# Side-chain edits in a minibinder against an SRPBCC family protein

The starting design is a 64-residue minibinder with three helices, set against an SRPBCC family protein from a Planctomycetaceae bacterium. All structures and effects on binding described here are computed, not measured.

Target sequence: MEEQVLTVKASPERVYAFFSRPEQLSQAMASIEHCELLPGGKVRWVLEEKVDQGIRFRGDYIVAYDGDGAEHVSWRSVEGNMRNDGDVWIKSLPGGGSEVRYRESVEPELPITPLMARLIKPLVARELRREIIQFLERVRDHLSN

Starting design: DLFPIFALAIRLQRIADDDDDDGSSSSSRRRYLARKAYDELLELKGGDLPIDFDEFYRQIRERR

The predicted pose of the binder on its target:
Amino acid sequence: MEEQVLTVKASPERVYAFFSRPEQLSQAMASIEHCELLPGGKVRWVLEEKVDQGIRFRGDYIVAYDGDGAEHVSWRSVEGNMRNDGDVWIKSLPGGGSEVRYRESVEPELPITPLMARLIKPLVARELRREIIQFLERVRDHLSN
Amino acid sequence: DLFPIFALAIRLQRIADDDDDDGSSSSSRRRYLARKAYDELLELKGGDLPIDFDEFYRQIRERR
């Protein structure tokens, strides 16, 4: 579980629209091959395939998006080779702009033992935090104009 | 990027999943490869893992 807070100049309505529309989200995400809209607010995220020394991995997973229309967007893992859950909370700021609280967790479903999964978990968390910071910088840039 | 971490985990798991039953020489190579992988993981963790190599290798062989 990683959490970050971001301040943007965009209105809460523009922030909500950005996070609730996968096609806009994908423009700020790194390593996305495509996304596919499914019934029931579900989205399939397909990442770029990575290969190293005969090891291949392509993130391919489905999440269900939900939101209140104004202040909260969430996604919850449905299936696939990565469990990805998150939340975005949006507050209007005095004087204009928005505060965005972003929460995400990732758990890969790899062909590994429970021991190995436990040992890599802190490394995954640290790298996820780094990637979230970079993603939110791109989001801020996207929303600043 | 998460992929290097996933690739390491899969590589170590493949060491444990050796399908070739080729006796002691296969076991010696597996232990050597497991040691290299443990040392790489230890370095990534800044020298701080909750288990030593002997316990790591035992659990990998027991698929735990």

The binder's first helix makes most of the contacts. Its F3, A7 and I10 lie against the target strand bearing I55, while L2, I5, A9 and L12 meet the target's helical surface from M116 to E131. The other two helices cover target L115, M116, L119 and L123. Each step edits the running best, initially this design, and is compared with it. Edited positions are always the binder's.

## Step 1

The edit is L to V at position 12, where the leucine in the first helix rests on target M116. Predicted affinity increases sharply, and the variant becomes the running best.

Valine still touches M116. Binder L2, F6 and I10 gain contacts with target V106, M82 and L110, respectively, while binder A9 leaves target I120. The smaller side chain may let the helix settle more closely.

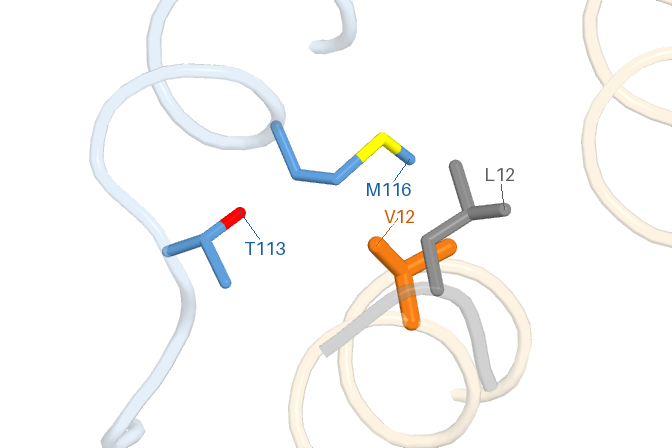
L to V at position 12 near target T113 and M116, with the old side chain gray, the new one orange and the target's residues blue. These views use one predicted model apiece and draw its polar contacts as dashes; only those that persist from model to model count as bonds in the text.

## Step 2

Position 44, in the second helix, goes from L to E. The leucine lies against target L123, and its backbone hydrogen-bonds to target R126. A large decrease in predicted affinity follows, and leucine is retained.

Glutamate makes no lasting contact with the target. A carboxylate is probably a poor partner for the nonpolar L123, even with an arginine nearby.

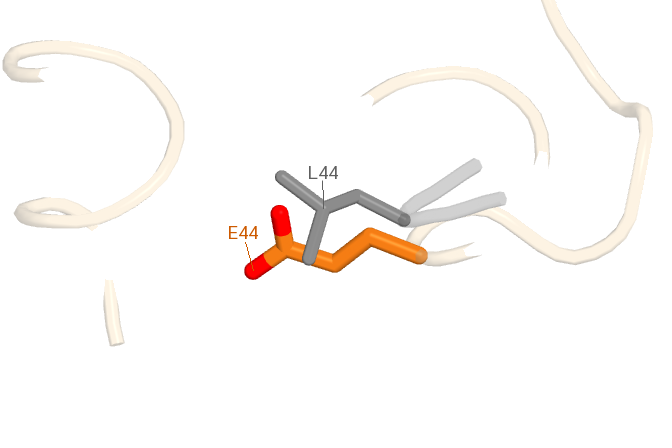
L to E at position 44, with the old binder laid onto the new pose and no target residue close enough to draw.

## Step 3

This step changes A to Q at position 7, which touches target I55. Predicted affinity is about the same, so the running best stands.

Glutamine keeps the I55 contact and hydrogen-bonds to the backbone of target D52. Binder R14 loses its hydrogen bond to the backbone of target G54, among other losses that may offset the gain.

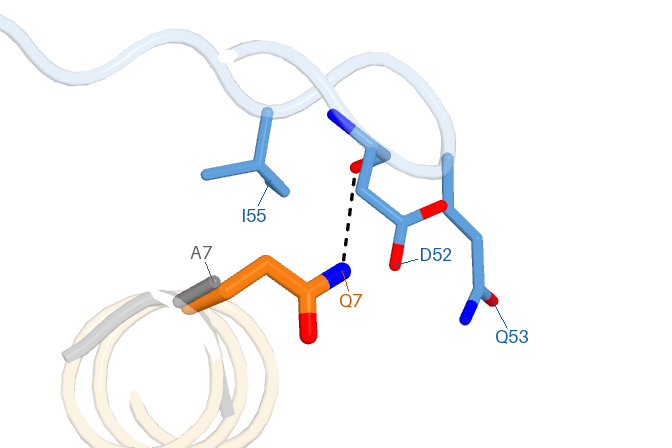
A to Q at position 7, with target D52, Q53 and I55.

## Step 4

Two edits come together: A to D at position 7, beside target I55, and Q to E at position 59, where the third helix meets target L115. Predicted affinity decreases, and neither is kept.

Both old contacts persist. Binder E59 adds a salt bridge to target R118, but binder D7 sits near the like charge of target D52. Since neutral glutamine is tolerated at position 7, repulsion is a plausible cause, though the edits are not separated.

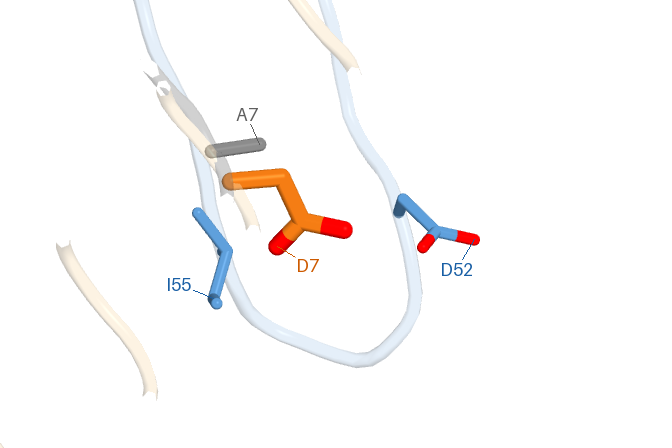
A to D at position 7, with target D52 and I55.

## Step 5

The edit is I to L at position 5, which packs against target I120, L123 and V124. It leaves predicted affinity essentially unchanged and is set aside.

Leucine holds L123 and V124 but not I120, while binder F3 gains target I55. This nonpolar patch seems to accept either isomer.

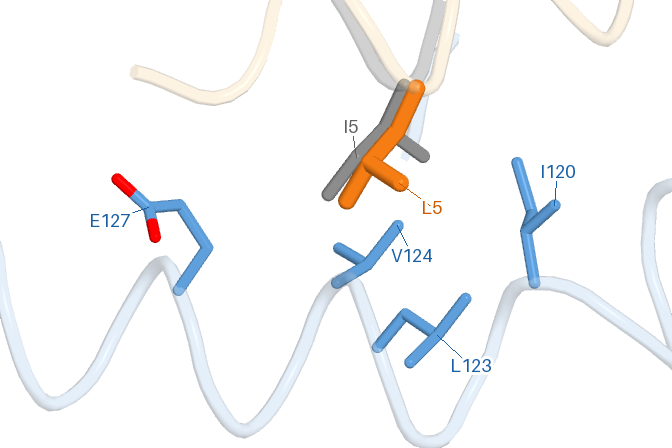
I to L at position 5, with target I120, L123, V124 and E127.

## Step 6

Position 11 changes from R to F, replacing an arginine that lies along target Q53 and I55. Predicted affinity holds steady, and the arginine stays.

The phenyl ring only grazes I55, suggesting that the arginine's charge and contacts contribute little in this design.

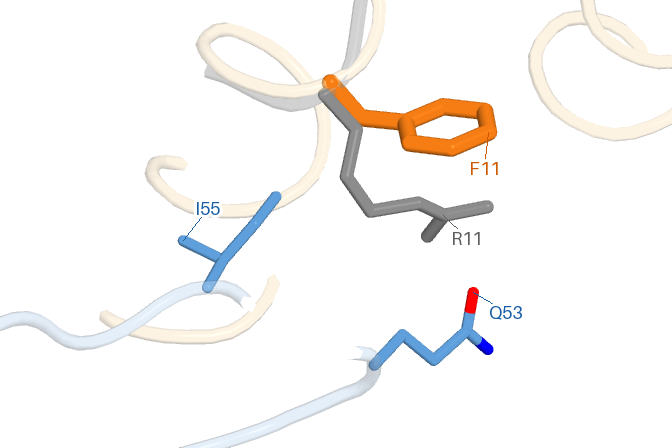
R to F at position 11, with target Q53 and I55.

## Step 7

In the second helix, the edit is K to T at position 36, where lysine only brushes target Q53. No appreciable change in predicted affinity results, and the edit is dropped.

Threonine has no stable target contact. The position is peripheral, so there is probably little to lose.

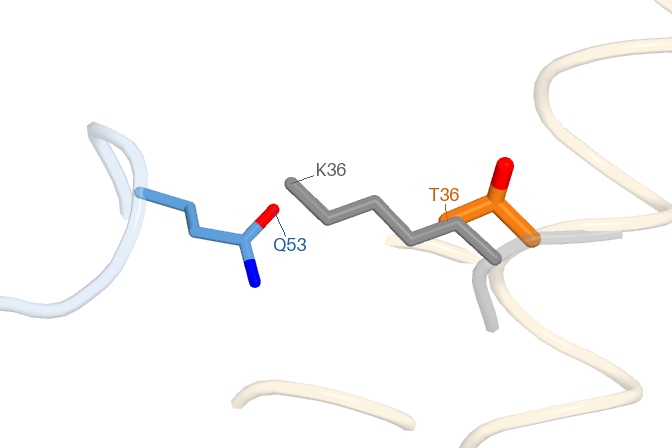
K to T at position 36, with target Q53.

## Step 8

The edit is L to A at position 8, whose leucine presses on target M116. Predicted affinity decreases, so the running best keeps leucine.

Alanine no longer reaches M116, and nearby contacts reshuffle, with binder A9 trading target I112 for I120. Covering the methionine from this position appears to need a larger nonpolar side chain.

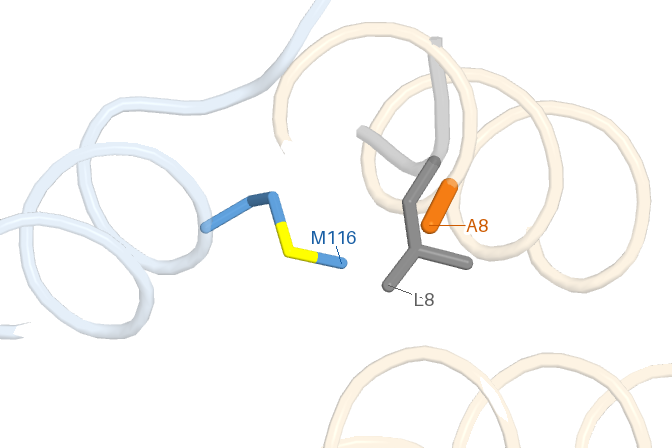
L to A at position 8, with target M116.

## Step 9

This step pairs I to M at position 10 with R to P at position 11. The isoleucine touches target I55 and L110, and the arginine target Q53 and I55. Predicted affinity decreases steeply, and both edits are discarded.

The variant cannot be placed on the target with confidence, so its contacts are unknown. Proline lacks the amide hydrogen needed within a helix and may disrupt this one, although methionine could also contribute.

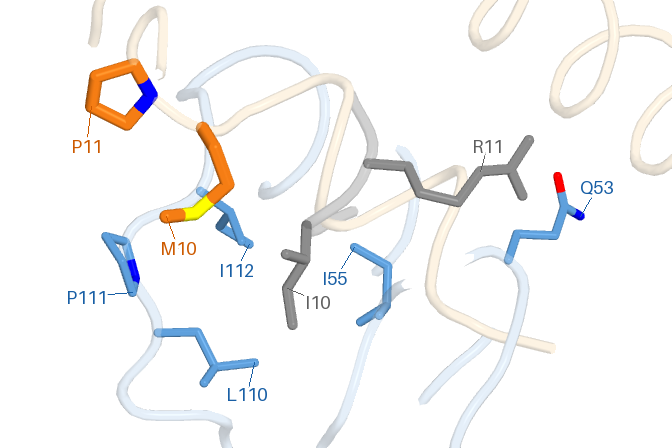
I to M at position 10 and R to P at position 11, laid onto the earlier design's pose, with target Q53, I55, L110, P111 and I112.

## Step 10

The edits are D to E at position 1 and Q to Y at position 59. The aspartate forms a salt bridge with target K50 and backbone hydrogen bonds to target E127 and E131, close to the latter's like charge. The glutamine touches target L115. Together the edits decrease predicted affinity, and they are not carried forward.

Binder E1 retains only the bond to E127. Tyrosine still touches L115, but binder F56 no longer does, perhaps because the ring crowds it. Either edit could be responsible.

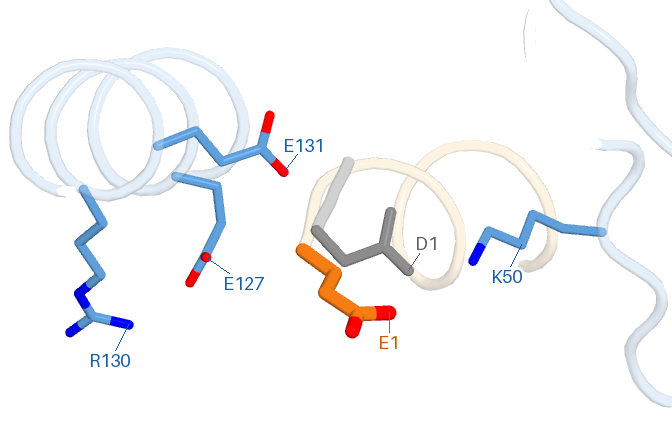
D to E at position 1, with target K50, E127, R130 and E131.

## Step 11

A single edit, D to A at position 1, replaces the same aspartate beside target K50, E127 and E131. Predicted affinity barely moves, and the running best is unchanged.

Alanine also retains only the backbone bond to E127. The K50 salt bridge thus seems dispensable, perhaps because repulsion from E131 disappears with it. Its loss alone is therefore unlikely to explain step 10.

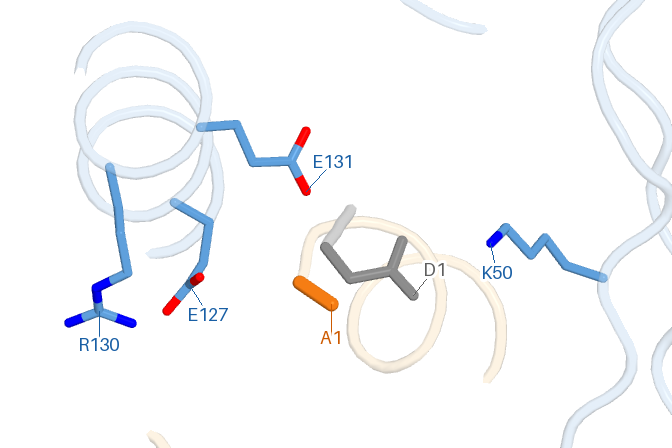
D to A at position 1, with target K50, E127, R130 and E131.

## Step 12

This step combines I to V at position 10, against target I55 and L110, with L to M at position 44, against target L123 and backbone-bonded to R126. Predicted affinity increases, and both edits join V12 in the running best.

Valine keeps its partners and adds target P111, while methionine preserves the leucine's contacts. Binder L2 gains target L128 and binder F3 gains target I55 and R56, though binder F6 leaves target F57 and M82. Both sites stay nonpolar and the fit may be closer, but neither edit can be credited alone.

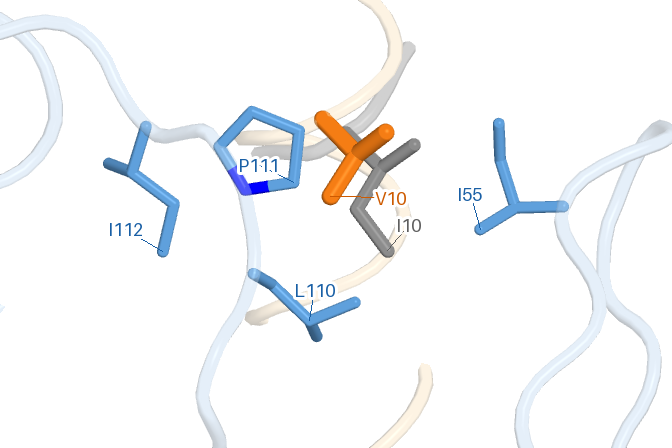
I to V at position 10, with target I55, L110, P111 and I112.

## Step 13

The edit is K to E at position 45, where lysine leans on target L123. With predicted affinity about level, the lysine remains.

Glutamate also touches L123. The contact probably uses the carbon stem of either side chain, making the charge unimportant.

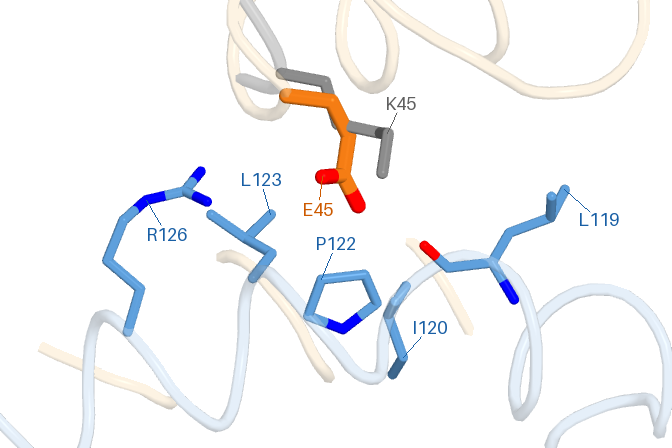
K to E at position 45, with target L119, I120, P122, L123 and R126.

## Step 14

The edits are L to F at position 2 and Q to K at position 13. The leucine touches target V124, E127 and L128, with a backbone bond to E131. The glutamine touches target P111 and T113 and hydrogen-bonds to the T113 backbone. Predicted affinity is much as before, and neither edit is adopted.

Phenylalanine exchanges V124 for target V106 and also rests on E131. Lysine adds target I112 but loses the hydrogen bond. The gains and losses may cancel.

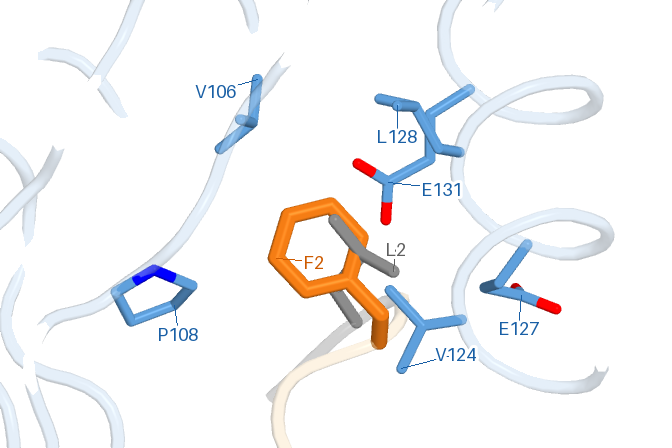
L to F at position 2, with target V106, P108, V124, E127, L128 and E131.

## Step 15

Here L to M at position 2, amid target V124, E127 and L128, accompanies P to V at position 4, which scarcely meets target D52. The pair greatly decreases predicted affinity and is rejected.

Methionine loses L128, valine makes no persistent contact, and the backbone bonds from binder positions 1 and 2 to target E131 vanish. Proline often suits a helix's first turn, so either edit might unsettle this end of the binder.

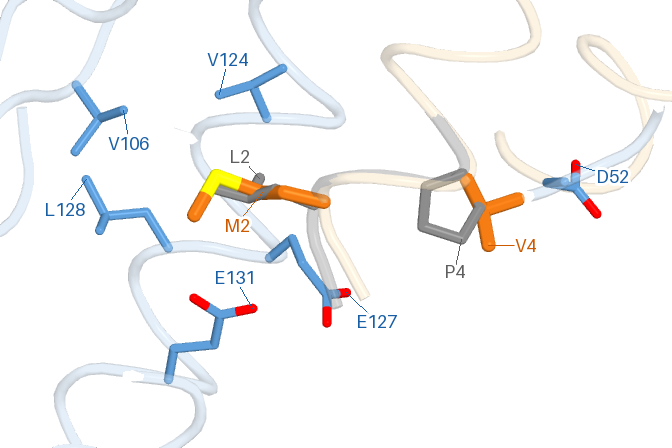
L to M at position 2 and P to V at position 4, with target D52, V106, V124, E127, L128 and E131.

## Step 16

L to M at position 2, at the same site, now comes with L to H at position 41, whose leucine covers target M116 and L119. The decrease in predicted affinity is large, and both leucines stay.

Methionine reaches target V106 but loses V124 and L128. Histidine gives up both partners and only skims target L123, a polar ring probably suiting this oily surface poorly. Methionine, shared with step 15, is also suspect but is never tested alone.

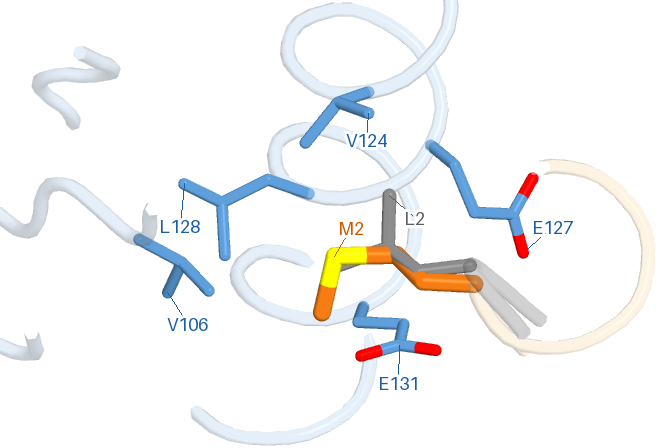
L to M at position 2, with target V106, V124, E127, L128 and E131.

## Step 17

The edits are R to H at position 11 and R to W at position 63. Binder R11 now hydrogen-bonds to target Q53 and touches I55, while binder R63, near the C terminus, has no regular partner. Predicted affinity decreases strongly, leaving the running best in place.

Histidine only packs against Q53, and tryptophan reaches target T113. The contacts that binder L2 and F3 gained in step 12 disappear, suggesting a shift of the first helix. Given the tolerance of phenylalanine at position 11 earlier, the local contacts do not readily explain so large an effect.

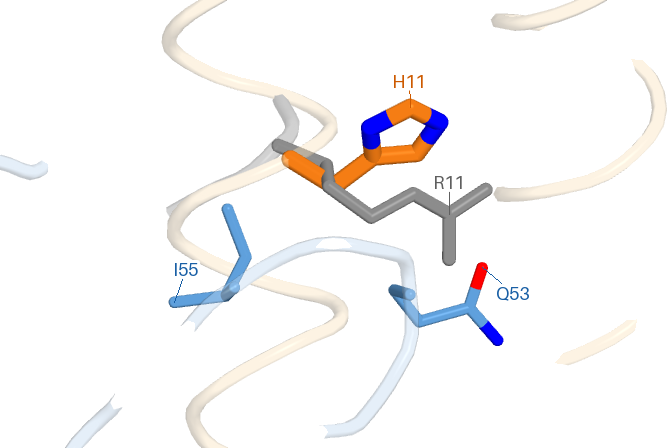
R to H at position 11, with target Q53 and I55.

## Step 18

L to N at position 2, against target V124, E127 and L128, is paired with E to L at position 40, which hydrogen-bonds to target Q53. Predicted affinity shows a large decrease, and neither edit is retained.

Asparagine keeps V124 and the backbone bond to E131 but loses E127 and L128. Binder L40 finds no steady partner, and binder K36 also loses a hydrogen bond to Q53. A polar group at a largely nonpolar site and the loss of bonds to Q53 may both contribute.

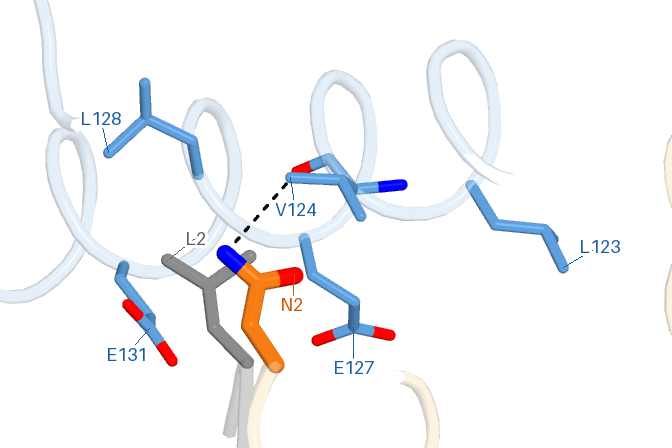
L to N at position 2, with target L123, V124, E127, L128 and E131.

## The best design and what the target favors

The best design is that of step 12, carrying L to V at position 12, I to V at position 10 and L to M at position 44. Its predicted affinity is far above that of the start, and its interface is modelled with confidence.

Final design: DLFPIFALAVRVQRIADDDDDDGSSSSSRRRYLARKAYDELLEMKGGDLPIDFDEFYRQIRERR

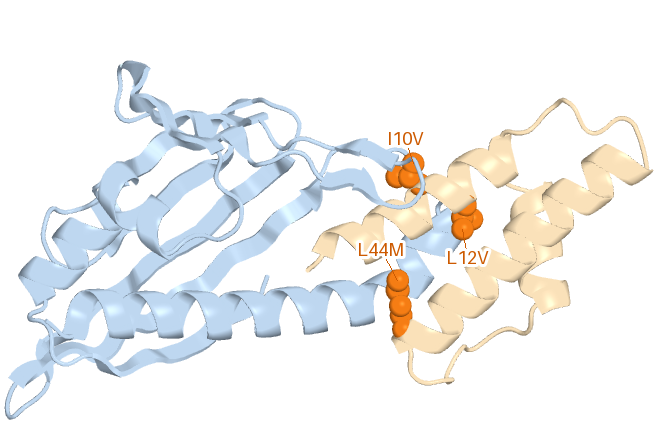
The final complex, with the target pale blue, the binder pale orange and side chains that differ from the start as orange spheres.

The predictions favor a mainly nonpolar first helix, sized to fit between the target's strand and helical surfaces. Around target M116, they prefer a compact valine at binder position 12 but leucine over alanine at position 8. Valine at 10, facing target I55, L110 and P111, is favored together with methionine at 44, on target L123. Position 5 accepts isoleucine or leucine. Binder F3, F6 and F56 make broad contacts but are untested.

Evidence from paired edits also supports a bulky hydrophobe, leucine or phenylalanine, at position 2 beside target L128, and leucine at 41 over target M116 and L119. Binder positions 1, 11, 36 and 45 each tolerate a change in charge, and added polar contacts bring no evident predicted gain.

The predictions most clearly disfavor glutamate at binder position 44 and alanine at 8. Less certainly, they argue against an acid near target D52, proline in the middle of the first helix, methionine at position 2, and polar side chains at positions 2 and 41.